Substitutions in a nanobody against a Sphingomonas YozE SAM-like domain-containing protein

The target is a YozE SAM-like domain-containing protein from Sphingomonas.

Target sequence: MTDHDDDQQEPRPAFGQWLVTQKDRNDLVGQLAIGAVADRRFPRNGDPEAVRKHLSAMQAEGDMFAAVDDAESDWLSA

Starting nanobody, numbered sequentially along the chain: QLQLQESGPGLVKPSETLSLTCTVSGGSVSSGYQLWGWIRQPPGKGLEWIGHILFLENTDYEPSLENRVTISVDTSKNQFSLKLSSVTAADTAVYYCARFLGRDLFDHRGQGTLVTVSS

All structures and binding effects described here are computed, and none has been measured.

Trial 1 makes the substitution L105->I in the binder's CDR3 loop, where the leucine rests against target N26. With it in place, the binder is predicted to roughly match the starting design, which remains the incumbent (the best design so far). Isoleucine keeps the N26 contact, suggesting that either branched aliphatic side chain serves here.

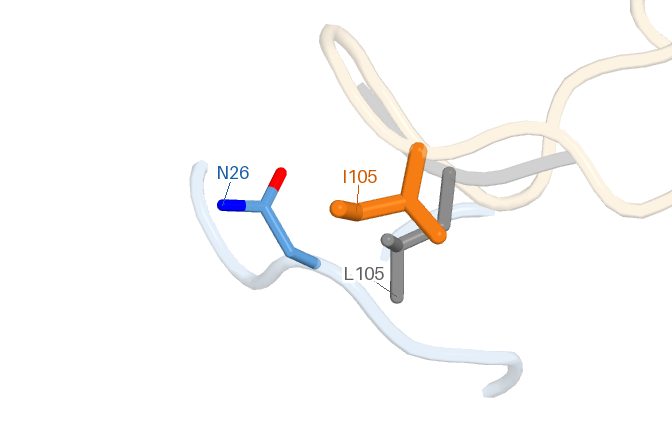
L105->I beside target N26, with the old side chain in gray, the new one in orange and the target in blue. Throughout, dashed lines are the polar contacts of just the one model drawn; the text counts only contacts that most of the models share.

Trial 2 tests L101->Y in CDR3, where the leucine only grazes target N26, D27, L28 and Q31. The computed verdict is neutral, and the incumbent stays. Tyrosine likewise only brushes the target, while binder D104 loses its backbone hydrogen bond to target N26. The larger ring apparently finds no useful surface to cover.

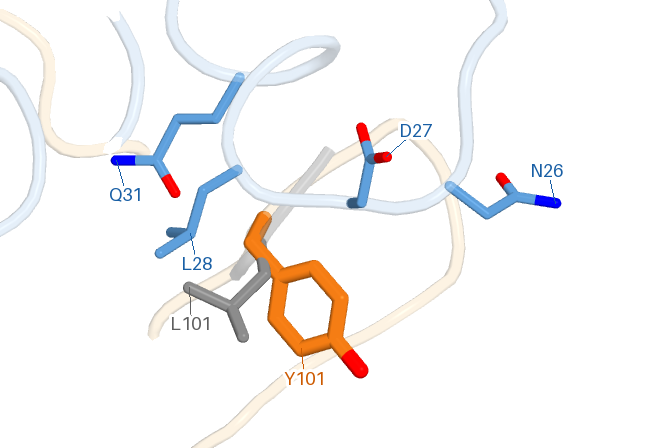
L101->Y with target N26, D27, L28 and Q31.

Trial 3 introduces L35->Y in CDR1, replacing a leucine that lies against Q31 and I34 on a target helix. All told, the variant is predicted to bind more weakly than the incumbent. Tyrosine makes only glancing contact, and packing is lost between binder Y33 and target M58 and between binder L54 and target I34. Binder S31 and G32 gain hydrogen bonds to the target backbone, but these apparently do not offset the poorer fit.

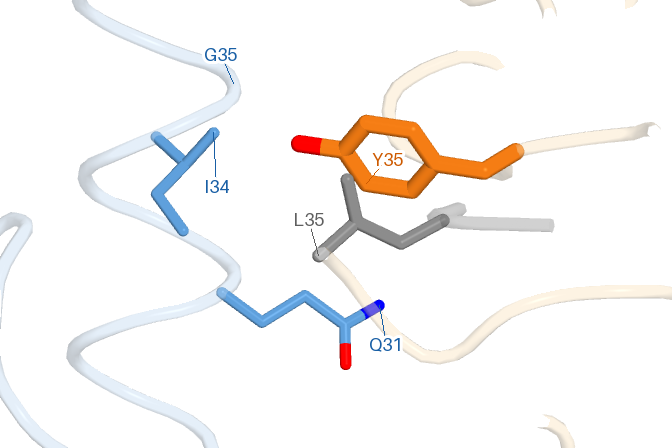
L35->Y with target Q31, I34 and G35.

Trial 4 makes L35->H at the same site against target Q31 and I34. Binding is expected to be poorer than the incumbent's. Histidine scarcely reaches target I34, and binder Y33 and L54 lose the same contacts as in trial 3. Both results suggest that an aliphatic side chain fits this helical surface better than a flat, more polar ring.

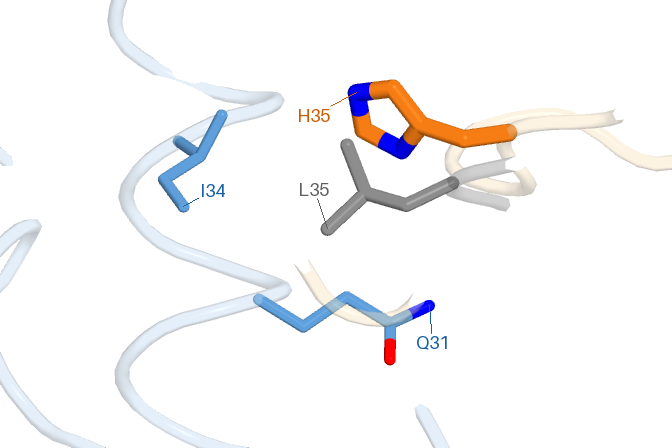
L35->H with target Q31 and I34.

Trial 5 tests L54->F in CDR2, where the leucine contacts target I34 and G35. Predicted affinity goes down relative to the incumbent. Phenylalanine lies on target G35 and A38, giving up I34, and neighboring binder F55 loses its contact with G35. The adjacent rings may compete for the same small patch of helix.

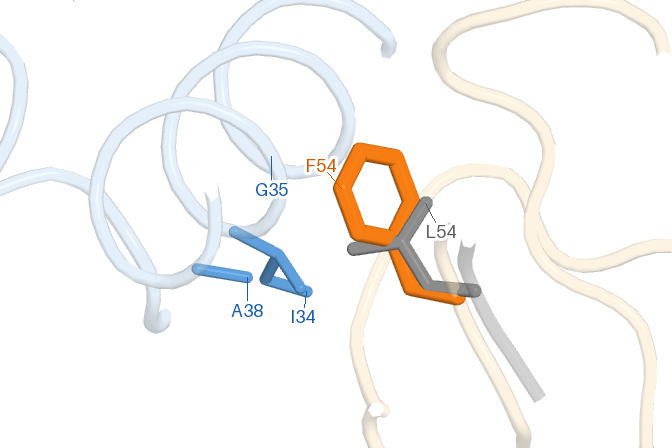
L54->F with target I34, G35 and A38.

Trial 6 makes L101->S, replacing the CDR3 leucine that skims target N26, D27, L28 and Q31. Recognition of the target is predicted to improve, and the variant becomes the incumbent. Serine has the same marginal contacts, and binder R103 loses its salt bridge to target D24, so the contacts do not explain the gain.

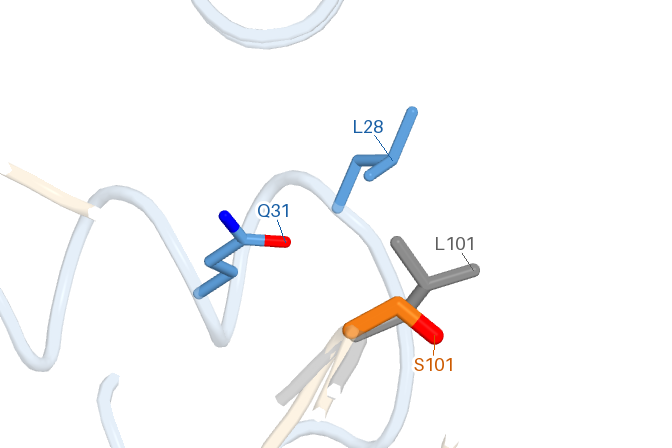
L101->S with target L28 and Q31.

Trial 7 introduces Q34->Y in CDR1, where the glutamine hydrogen-bonds to target E61. With this substitution, the binder is predicted to underperform the incumbent. Tyrosine contacts target E61, D63 and M64 and hydrogen-bonds to D63, while binder S28 and R99 also gain polar contacts. However, binder Y33 loses its packing on target M64, and binder L35 and L54 lose theirs on target I34. The new interactions may come at the expense of a better fit nearby.

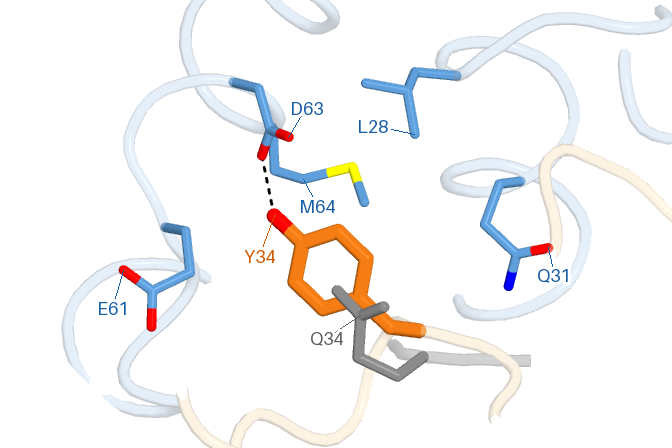
Q34->Y with target L28, Q31, E61, D63 and M64.

Trial 8 tests Y33->N in CDR1. The tyrosine sits among target L32, G35, A36, D39, L55, M58 and M64, hydrogen-bonding to D39 through its side chain and to target Q31 through its backbone. The computed verdict against the incumbent is strongly unfavorable. The variant cannot be placed reliably on the target, probably because asparagine is too small and polar to fill this largely hydrophobic pocket.

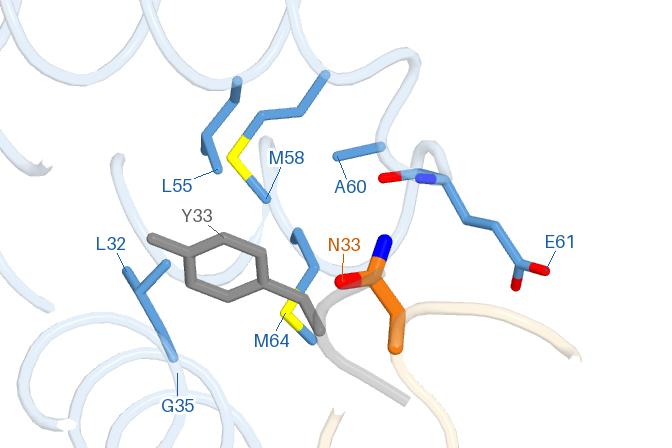
Y33->N with target residues including L32, L55, M58 and M64.

Trial 9 makes Y33->L, replacing the same tyrosine in the pocket beside target D39. The variant is predicted to bind far more weakly than the incumbent, and again no dependable binding mode emerges. Hydrophobicity alone therefore seems insufficient. The site probably needs the ring's size and shape, the hydroxyl's bond to D39, or both.

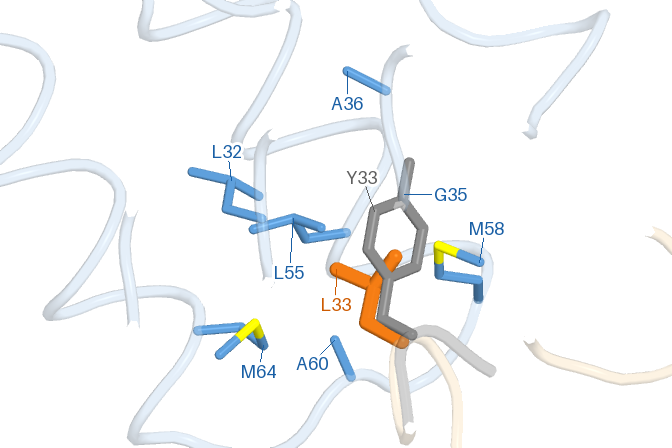
Y33->L with target residues including L32, A36, L55 and M64.

Trial 10 introduces D104->G in CDR3, where the aspartate hydrogen-bonds to target N26 through both backbone and side chain. Binding is expected to be better, and the substitution joins L101->S in the incumbent. Glycine has no persistent target contact, and binder L35, N58 and R103 lose some packing. In CDR1, however, S31 and G32 gain hydrogen bonds to the backbones of target Q59 and M58, respectively. Releasing CDR3 may let CDR1 settle more closely, and removing a negative charge may also suit this acidic target.

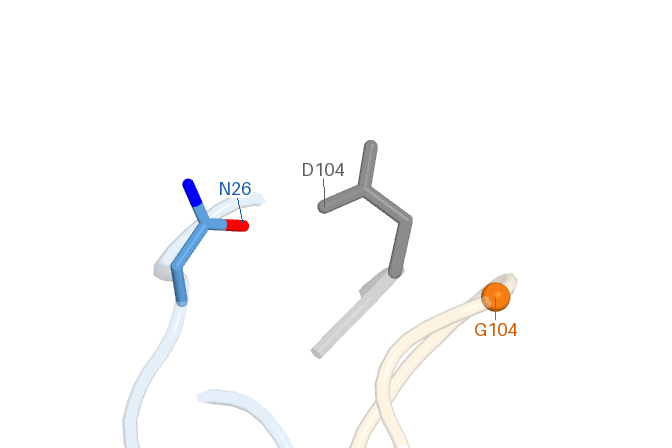
D104->G with target N26.

Trial 11 tests S31->K in CDR1, where the serine hydrogen-bonds to the backbone of target Q59 and touches target E61. Predicted affinity falls far below the incumbent's. Lysine keeps the E61 contact but forms neither the hydrogen bond nor a salt bridge. A short hydrogen-bonding side chain seems to fit this target loop better than a long one, even one of complementary charge.

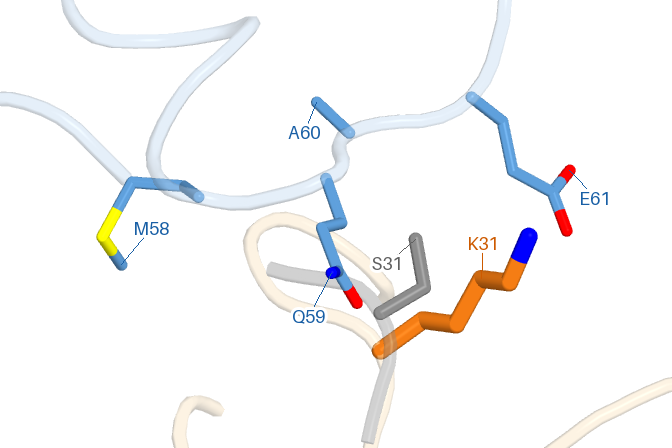
S31->K with target M58, Q59, A60 and E61.

Trial 12 applies Q34->Y to the current incumbent, whose glutamine leans against target E61. Recognition is predicted to deteriorate sharply. Tyrosine again contacts target E61, D63 and M64 and hydrogen-bonds to D63, and binder S28 gains a backbone hydrogen bond to E61. No packing is lost elsewhere this time, so the contacts leave the decline unexplained, and the losses in trial 7 are unlikely to be the whole cause there.

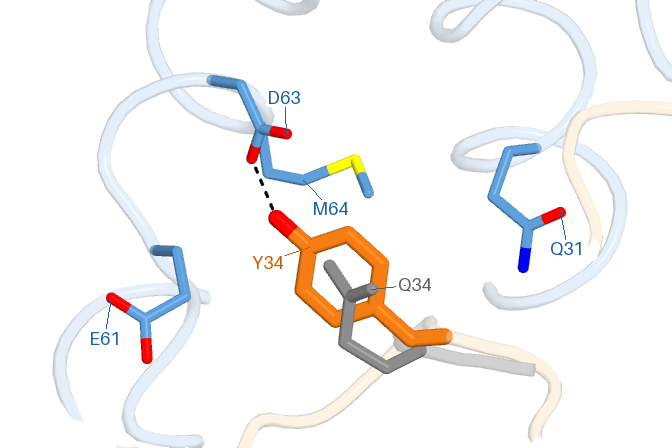
Q34->Y with target Q31, E61, D63 and M64.

Trial 13 makes G32->V in CDR1, where the glycine shares a backbone-to-backbone hydrogen bond with target M58. With valine in place, the binder is predicted to outperform the incumbent and replaces it. Valine trades that bond for packing against target M58 and A60, and binder S31 moves its hydrogen bond from target Q59 to E61. Binder L35 regains target I34 and binder L54 reaches target A38, while binder F55 and L105 part from target M58 and N26, respectively. A small hydrophobic side chain plausibly covers nonpolar surface that glycine leaves open.

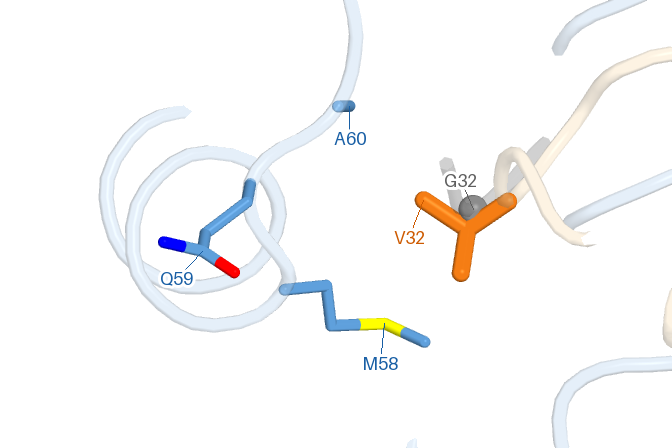
G32->V with target M58, Q59 and A60.

Trial 14 tests F55->L in CDR2, where the phenylalanine covers target G35, A38 and D39. The computed verdict against the incumbent is unfavorable. Leucine retains A38 and D39 but loses G35, although binder L105 regains target N26. Glycine leaves a flat spot on a helix, which a broad ring probably covers better than leucine does.

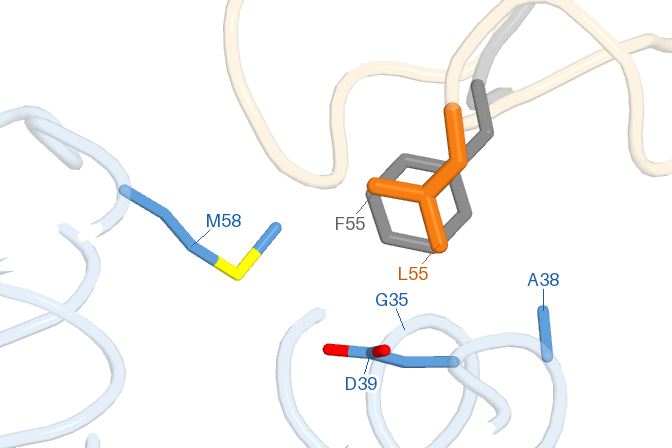
F55->L with target G35, A38, D39 and M58.

Trial 15 introduces Q34->Y next to binder V32, in an incumbent whose glutamine makes only faint contact with target Q31 and E61. The variant is predicted to bind far more weakly. Tyrosine lies against target Q31 and M64 and hydrogen-bonds to target D63, while binder F55 and N58 lose target G35 and A38, respectively. Tyrosine is disfavored in all three backgrounds, so its bulk may be hard to accommodate, although no single lost contact accounts for every case.

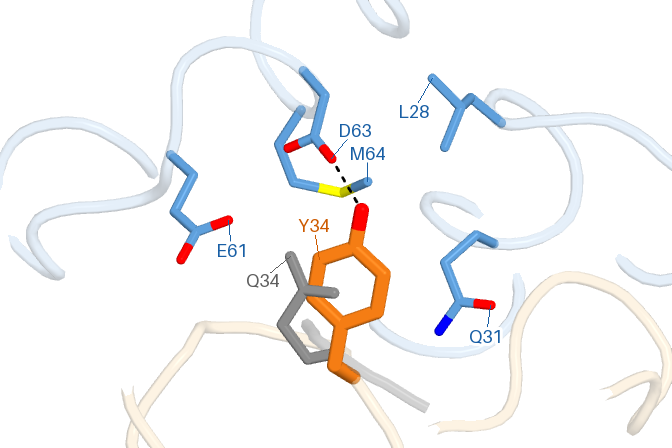
Q34->Y with target L28, Q31, E61, D63 and M64.

Trial 16 makes Y33->L in the same incumbent, where the tyrosine contacts target L32, G35, D39, L55, M58 and M64 and hydrogen-bonds to target Q31 and D39. Binding is expected to be far poorer. As in trial 9, the variant has no well-defined position on the target, suggesting that the substitutions accepted since then do not relieve the dependence on this tyrosine.

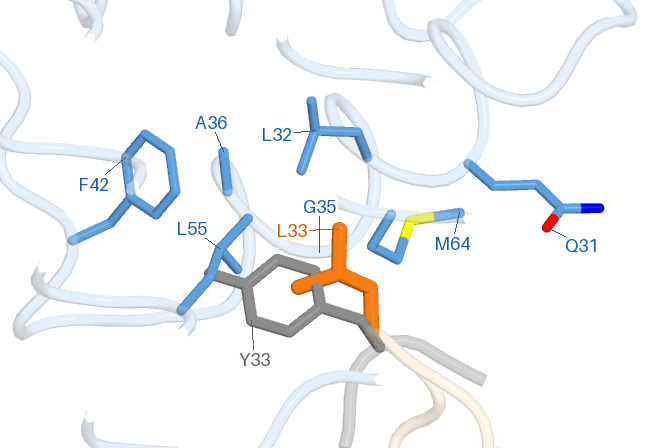
Y33->L with target residues including Q31, L32, F42, L55 and M64.

The best design overall is the incumbent from trial 13, which carries G32->V/L101->S/D104->G. It is predicted to bind far better than the starting nanobody, and its interface is modelled with confidence.

Final sequence: QLQLQESGPGLVKPSETLSLTCTVSGGSVSSVYQLWGWIRQPPGKGLEWIGHILFLENTDYEPSLENRVTISVDTSKNQFSLKLSSVTAADTAVYYCARFSGRGLFDHRGQGTLVTVSS

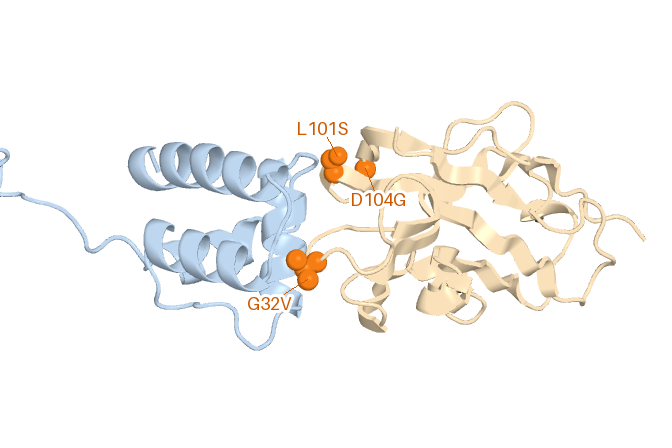
The final complex, with the target in pale blue, the binder in pale orange and the side chains that differ from the start as orange spheres.

The predictions favor an interface carried mainly by CDR1 and CDR2. Its center is a tyrosine at binder position 33, filling the pocket lined by target L32, L55, M58 and M64 and hydrogen-bonding to target D39. Beside it, they favor a short polar residue at binder position 31, bonded to target E61, and a small hydrophobic one at 32, against target M58 and A60. The target helix from Q31 to A38 is best covered by binder leucines at 35 and 54 and a phenylalanine at 55, with binder N58 alongside. CDR3 supplies a salt bridge from R99 to target E61, not tested by substitution, and fares better with serine at 101 and glycine at 104.

The predictions argue against replacing binder Y33 with asparagine or leucine, against the aromatic residues tried at binder positions 34, 35 and 54, and against lysine at 31 or leucine at 55. They appear to reward a close fit around the central tyrosine more than added contacts from bulkier neighbors.